The target was a eukaryotic glutaredoxin domain-containing protein.

Target sequence: MPAVNPAKELVKENKAIIFSATYCPYCRKAKDVLKSTGAKFKIVEVDVEKKGNELRKGLYSLTGRTSVPAVFVHGKFIGGCNDGPGVVPLQKKGKLVPLLKEAGAL

Starting antibody Fv, numbered sequentially along each chain: VH: EVQLVESGGGLVQPGGSLRLSCAASGFTFNVIGENWVRQAPGKGLEWVSYILVDFGNTYYADSVKGRFTISRDNAKNSLYLQMNSLRAEDTAVYYCARREVEEDEDGDLIVKEYWGQGTLVTVSS VL: DIVMTQSPLSLPVTPGEPASISCRSSQSLLDSNGGADLDWYLQKPGQSPQLLIYLVSDRASGVPDRFSGSGSGTDFTLKISRVEAEDVGVYYCMQRAHGVTFGQGTRLEIK

Predicted structure:
């Protein structure tokens, strides 16, 4: 049987979710941008989670990267802070709030 | 064993179009993403485009944005590159590449990457 | 875009001797776990590229342990502990943290 991917499960279970590290300034910026929209979103701090290594492996399996922040909305990968495309450029272009509304996170 | 086979290359005039295909065969588990990478004759590797298989996110090198479109047909296990407004500097061998990931019994990642043989695109008047 | 700069561009090596290839990125590739999305490739003469190393230091399936990767942030190194004839080819580093960028390549030759 295939191994369970805990990051994939969390992405499925949450309308909006950010994988983050507590000490990461880009993660704080991304969280601030998401918070500024008024959206409800799950925060997973991979550096303090007991199963953090499994989450990092799971993120790699999903995106080919272990980098944080990694943001998912309604099962779609929307990038990190400034790339992929990222919450900052999406907000600047007025595209972040519509995505969150379509997901029901707003 | 996964095998990738590119097709669709050839000779085309500047301003023309070509559609490259990459057919995958063999059993796969977890495909992260697929790339197009090109190599001009006698030159190094240049990344062209990438698609995340599960999410459909597409990314392009600046040199090809607006002219090339990456896409995938999941049912046919095939990757495509639509190349429009071709220029002489697009002349290259085009490779498709696929990254897969599995976990071993200890939970460690097993990363495999497959490349096709390449297909030559020549843009010349 | 991130620029990846390799050094040296040409590397003649006597069989059995070590080799070292440097890769420097124009921006830090440091991730949240102290690693980086930095890979190494080998393209042997007349062949398609092959993945050697991913995530700075992890060998891809089937890659001999004489290949090792190290580094962090902006500076990365590929080492071959004892060069063999089949190691001839062009080596590329590649970052996947901010888009995808290859280095310009290092040609390893037997002398």

All structures and effects on binding were computed, with a model scoring each interface, and none was measured.

The first variant was VH D54R + VL A97S. VH D54 had only grazed target K8, and VL A97 lay at the fringe of target R65 and D83. Computed binding went up, and the variant became the parent sequence. VL S97 remained peripheral, near target R65 and S67, while VH R54 placed a positive charge beside target K8. Since like charges repel, these contacts did not explain the gain.

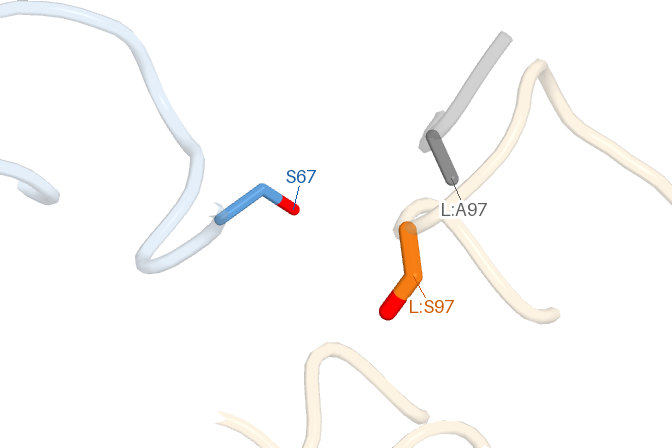
VL A97S beside target S67, with the old side chain in gray, the new in orange and target residues in blue. Dashes in these pictures mark polar contacts in a single prediction; the discussion ignores those that don't recur across predictions.

In VH I32L + VH D108N, the isoleucine had made marginal contact with target S61, T63 and G64, and the aspartate had formed a salt bridge with target K57. The variant was a better predicted binder and replaced the parent sequence. VH L32 packed against target G64, while VH N108 only brushed K57. Moving the side chain's branch outward may have improved the fit against the exposed glycine backbone, although neither change was isolated.

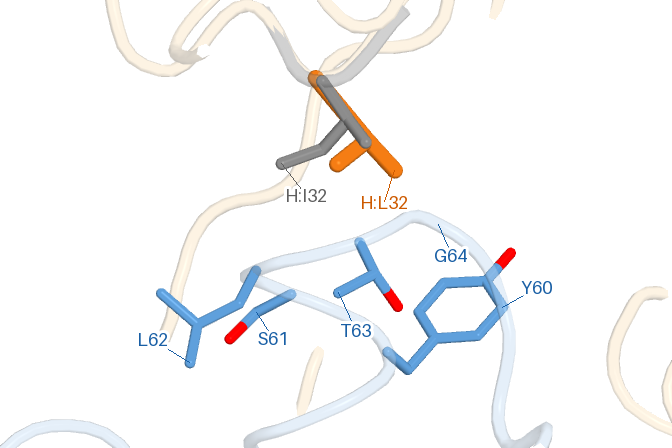
VH I32L with target residues Y60 to G64.

VH Y50H + VH F55L altered a tyrosine at the edge of target T63 and G64 and a phenylalanine resting on target L62, F72, K76 and F77. The predicted effect was negative, so the parent sequence stood. VH H50 made no stable contact, and VH L55 retained only target F77. Leucine was probably too small to cover this largely hydrophobic patch.

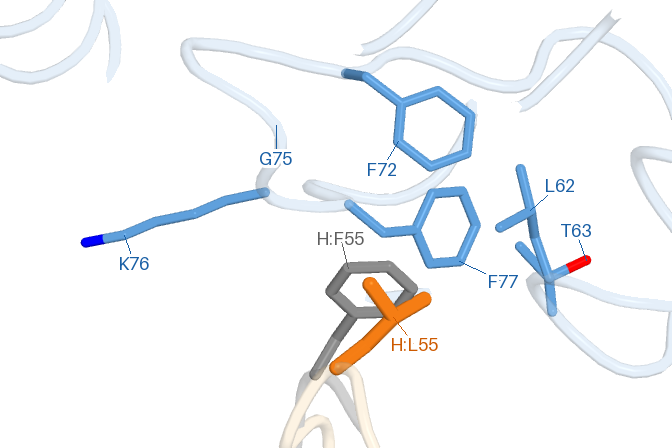
VH F55L with target L62, F72, K76 and F77.

Next came VH L52N + VL D37E. The leucine had packed against target T63 and F77; the aspartate had lain against target R65 and T66, hydrogen bonding to the latter. This variant was far inferior by the score and was discarded. VH N52 exchanged its packing for hydrogen bonds to the backbone of target L62 and T63. VL E37 kept the aspartate's contacts and added a bond to the target S67 backbone. The extra polar bonds may have been poor compensation for lost hydrophobic packing.

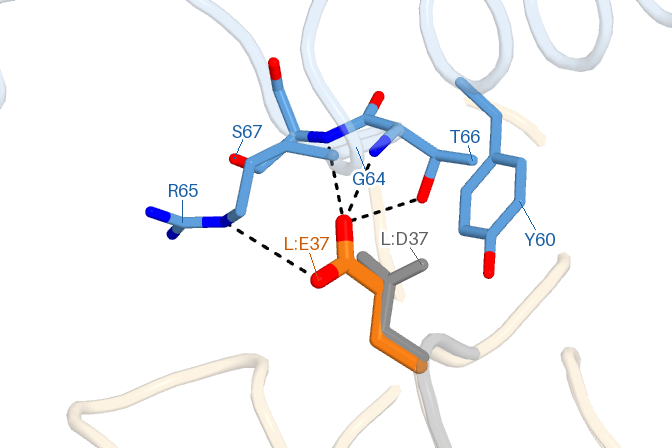
VL D37E with target R65, T66 and S67.

VH L52Y changed the same leucine, between target T63 and F77, on its own. Computed binding fell steeply, and leucine was retained. The tyrosine kept both contacts and bonded to the target T63 backbone, but VH F55 lost target F72 and VH N57 stopped packing on target F77. The larger ring probably crowded its neighbours in CDR-H2.

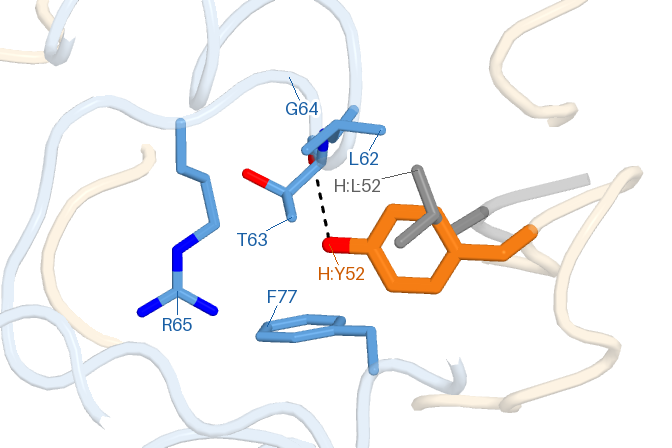
VH L52Y with target T63 and F77.

VH L52T + VL L55Y replaced that leucine together with another, which rested on target Y60. The result was a much poorer predicted binder and was dropped. No reliable pose was obtained, so new contacts could not be assigned. The outcome was consistent with a close fit for leucine at VH 52, though the VL change may have contributed.

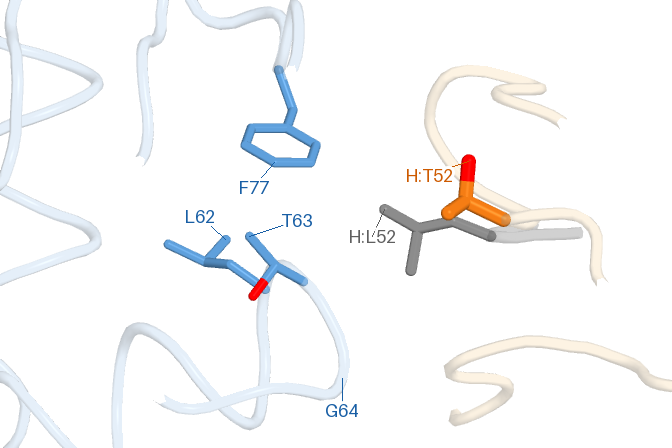
VH L52T near target T63 and F77, with the variant laid onto the parent's pose.

In VH R54V + VL G35E, the arginine had been close to target K8 and the glycine had skirted target R56. The predicted effect was strongly negative, leaving the parent sequence in place. VH V54 had no steady partner, VL E35 hydrogen bonded to target T66, and the binding pose shifted. Adding a side chain at the glycine may have disturbed CDR-L1, but the two effects could not be separated.

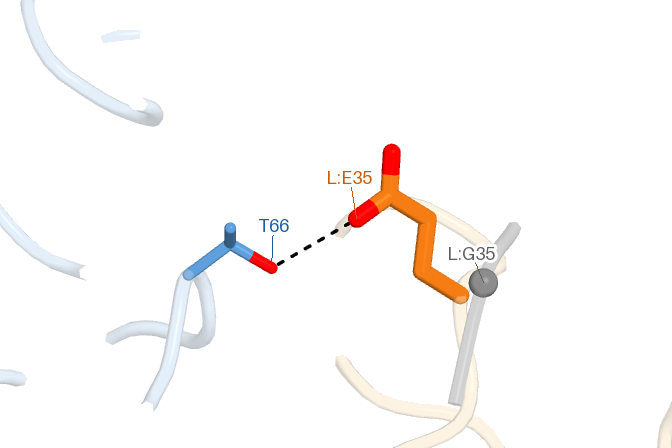
VL G35E and target T66, with the old binder laid onto the new pose.

VH N57S shortened an asparagine that packed against target F77 and G84 and hydrogen bonded to the backbone of both. Computed binding dropped sharply, and the change was rejected. Serine made only glancing contact with either residue. Its hydroxyl presumably lacked the reach of the amide, which could both donate and accept hydrogen bonds across this gap.

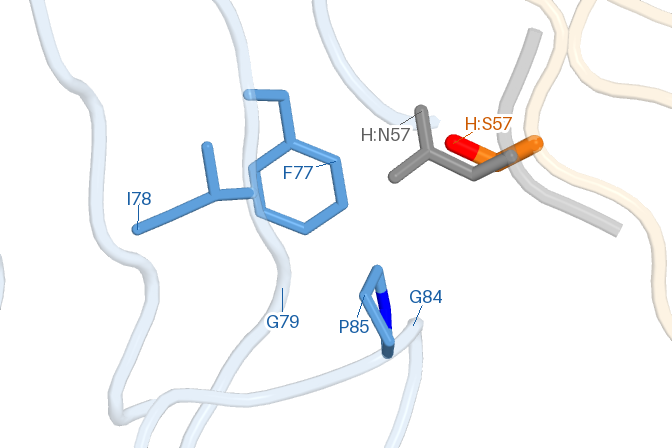
VH N57S with target F77 and G84.

VH V101L enlarged a CDR-H3 residue lying against target S61. The variant scored far below the parent sequence and was set aside. Leucine still touched S61, but VH E103 lost its hydrogen bonds to target N5 and S61. The longer side chain may have nudged the loop out of position.

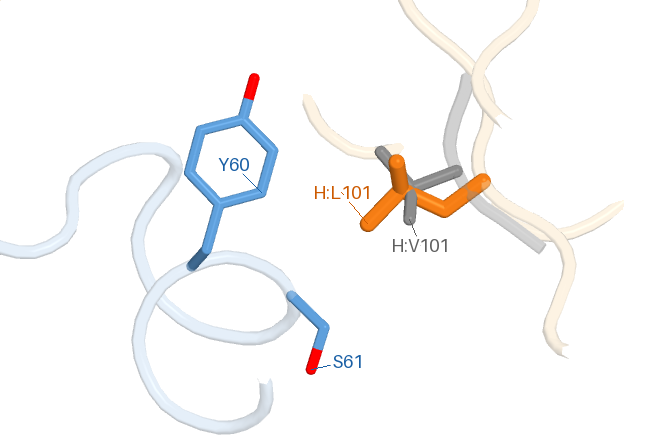
VH V101L with target Y60 and S61.

VH E103L + VL N33G removed two polar side chains. The glutamate had bonded to target N5 and S61 and formed a salt bridge with target K8; the asparagine had packed against target G52 and R56. Computed binding was essentially unchanged, and the parent sequence was kept. VH L103 lay against target N5 and K57, while VL G33 made little contact. New packing may have offset the lost bonds, which suggested that the glutamate's bonds were not indispensable.

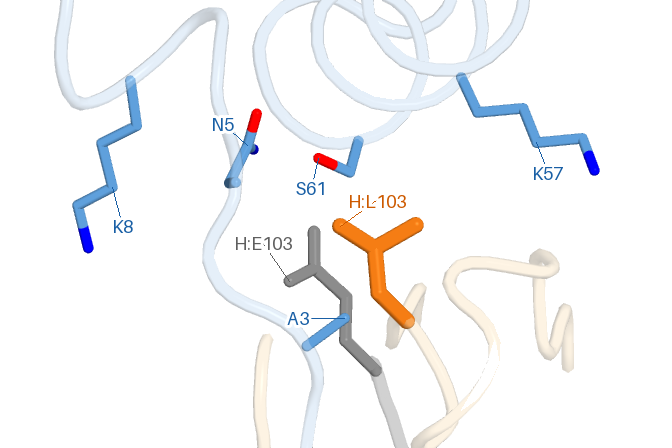
VH E103L with target N5, K8, K57 and S61.

VL L55T altered the leucine on target Y60. The predicted effect was neutral, and the change was not adopted. Threonine still packed against the ring, and VL Y54 gained contact with it, so a smaller side chain apparently sufficed here.

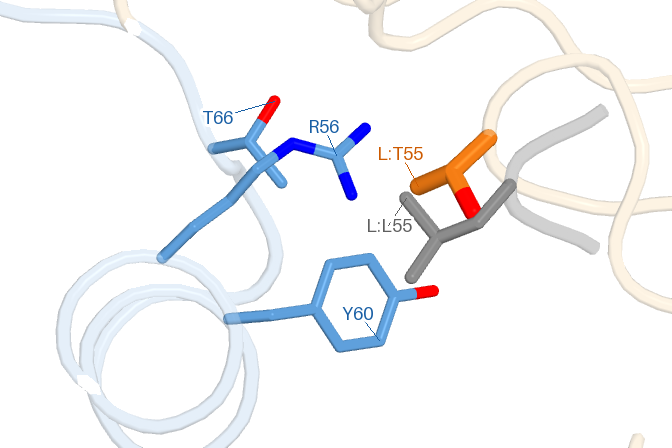
VL L55T with target R56, Y60 and T66.

In VL N33L + VL G99D, the asparagine had contacted target G52 and R56, and the glycine had been marginally near target R65. The variant was level with the parent sequence by the score and was not carried forward. VL L33 reached target V46, D47, R56 and V68, whereas VL D99 formed no salt bridge with R65. VL D31 stopped packing on target R56, and such losses may have cancelled the added contact.

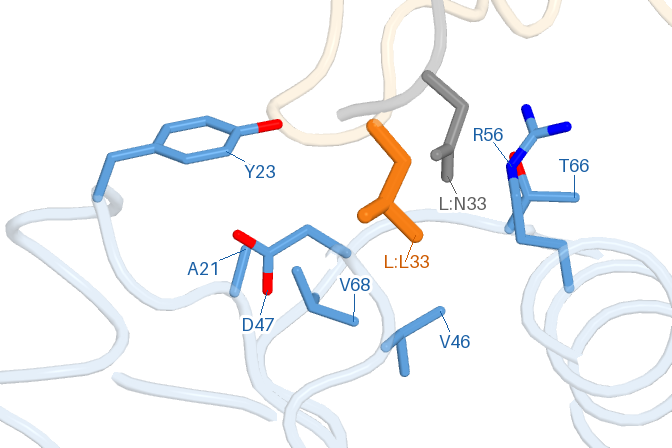
VL N33L with target V46, D47, R56 and V68, the old binder laid onto the new pose.

VL S32F replaced a small CDR-L1 residue that touched target V46 and D47. Computed binding rose, and this variant became the parent sequence. The phenylalanine packed against target V46, G52, R56, L59 and V68, and VL N33 gained a hydrogen bond to target N53. The ring probably filled a mostly nonpolar hollow that serine had left open.

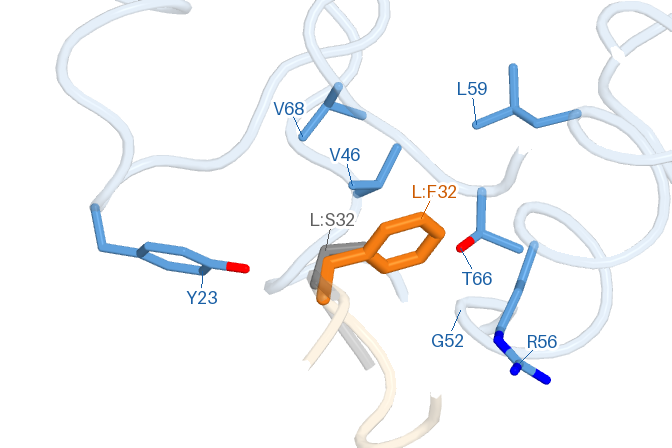
VL S32F with target V46, G52, R56, L59 and V68.

VH N108D + VH V111M changed an asparagine that now hydrogen bonded to target K57 and a valine at the margin of target Y60. The variant was a poorer predicted binder and was not kept. VH M111 packed against Y60, but VH D108 did not recover its earlier salt bridge, and the VH G107 backbone lost a bond to target N5. The tip of CDR-H3 may have sat better with the neutral amide.

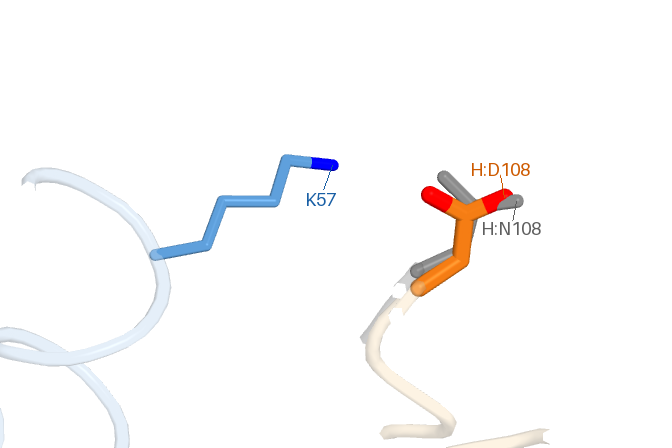
VH N108D with target K57.

In VH Y59K + VH E103R, the tyrosine had rested on target G84, and the glutamate had engaged target N5, S61 and K8. Computed binding went down, so the parent sequence remained. VH K59 only approached target D83. VH R103 stayed against target N5 and S61 and bonded to the V4 backbone, but the salt bridge was gone. Lost ring packing, or positive charge near the target's lysines, could have been responsible.

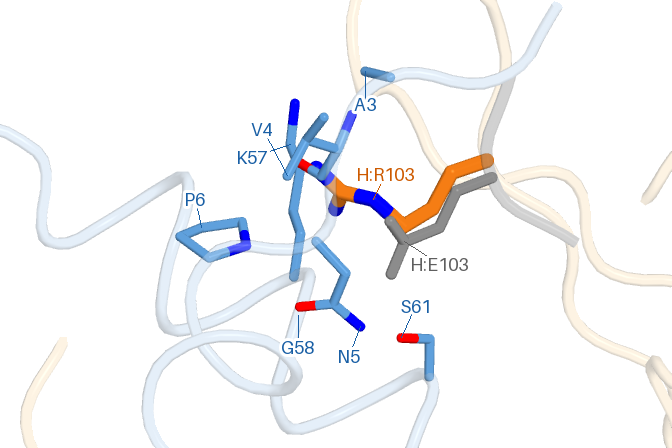
VH E103R with target V4, N5, K57 and S61.

VH R54M + VH N108G replaced the arginine near target K8 and the asparagine bonded to target K57. The variant was inferior by the score and was abandoned. VH M54 found no lasting contact, and VH G108 scarcely reached K57. The bond from VH G107 to target N5 was again lost, perhaps because glycine loosened the loop.

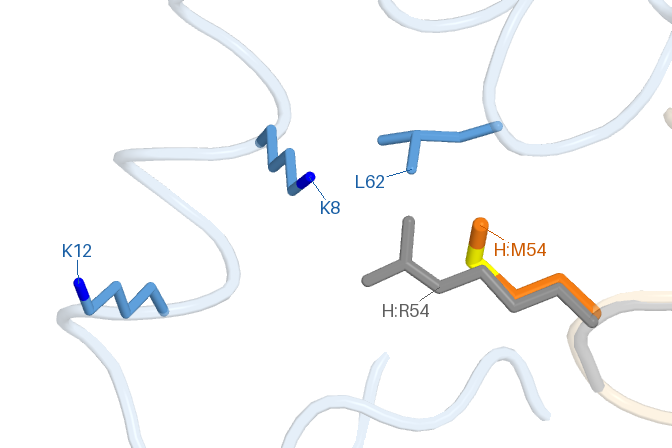
VH R54M with target K8, K12 and L62.

VH F55L + VL F32R exchanged two rings, the first on the patch around target F72 and F77, the second in the hollow lined by target V46, L59 and V68. Computed binding declined heavily, and both phenylalanines were retained. VH L55 only skimmed its patch, while VL R32 packed against target Y23 alone. Both hydrophobic sites were thus poorly covered, the likely cause of the decline.

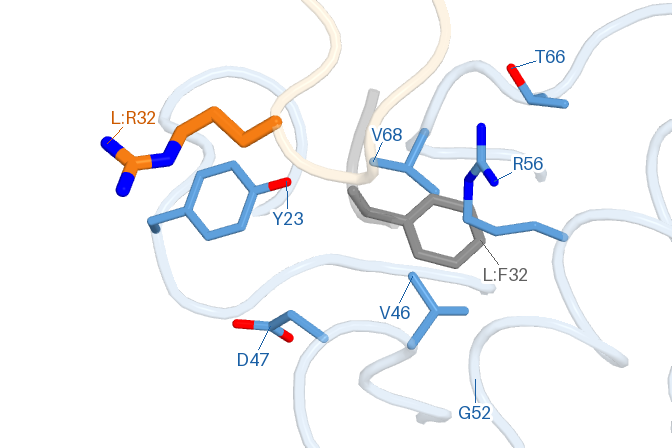
VL F32R with target Y23, V46, R56 and V68.

The best design carried VH I32L + VH D54R + VH D108N + VL S32F + VL A97S. It was a far better predicted binder than the starting Fv, and its interface was modelled with confidence.

Final sequence: VH: EVQLVESGGGLVQPGGSLRLSCAASGFTFNVLGENWVRQAPGKGLEWVSYILVRFGNTYYADSVKGRFTISRDNAKNSLYLQMNSLRAEDTAVYYCARREVEEDEDGNLIVKEYWGQGTLVTVSS VL: DIVMTQSPLSLPVTPGEPASISCRSSQSLLDFNGGADLDWYLQKPGQSPQLLIYLVSDRASGVPDRFSGSGSGTDFTLKISRVEAEDVGVYYCMQRSHGVTFGQGTRLEIK

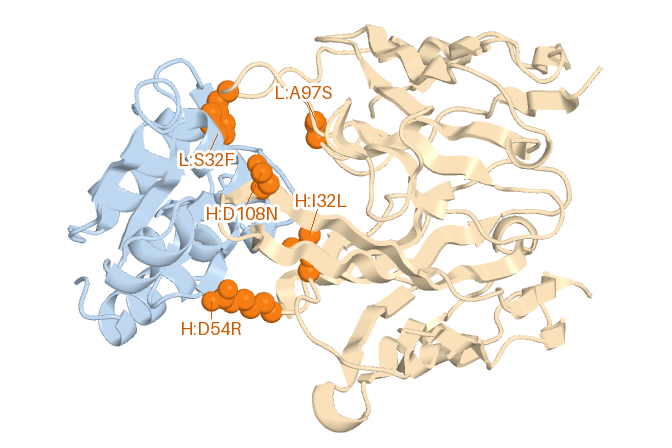
The final complex, with the target in pale blue, the binder in pale orange and side chains differing from the start as orange spheres.

Overall, the predictions favored an aromatic ring at each of two hydrophobic sites: VL F32 against target V46, L59 and V68, and VH F55 against target L62, F72 and F77. Between them, they favored closely fitting side chains, with leucine at VH 52 on target T63 and F77, valine at VH 101 on target S61, and asparagine at VH 57 to reach the target F77 and G84 backbone. VH L32, R54 and N108 were preferred only on the evidence of paired changes, and the preference for R54 remained unexplained. VL 33 and VL 55 appeared more tolerant, and a salt bridge from VH 103 or VH 108 did not seem essential. The predictions argued against enlarging VH 52 or VH 101, shortening VH 57, and giving up hydrophobic packing at VH 52, VH 55 or VL 32 for smaller, polar or charged side chains.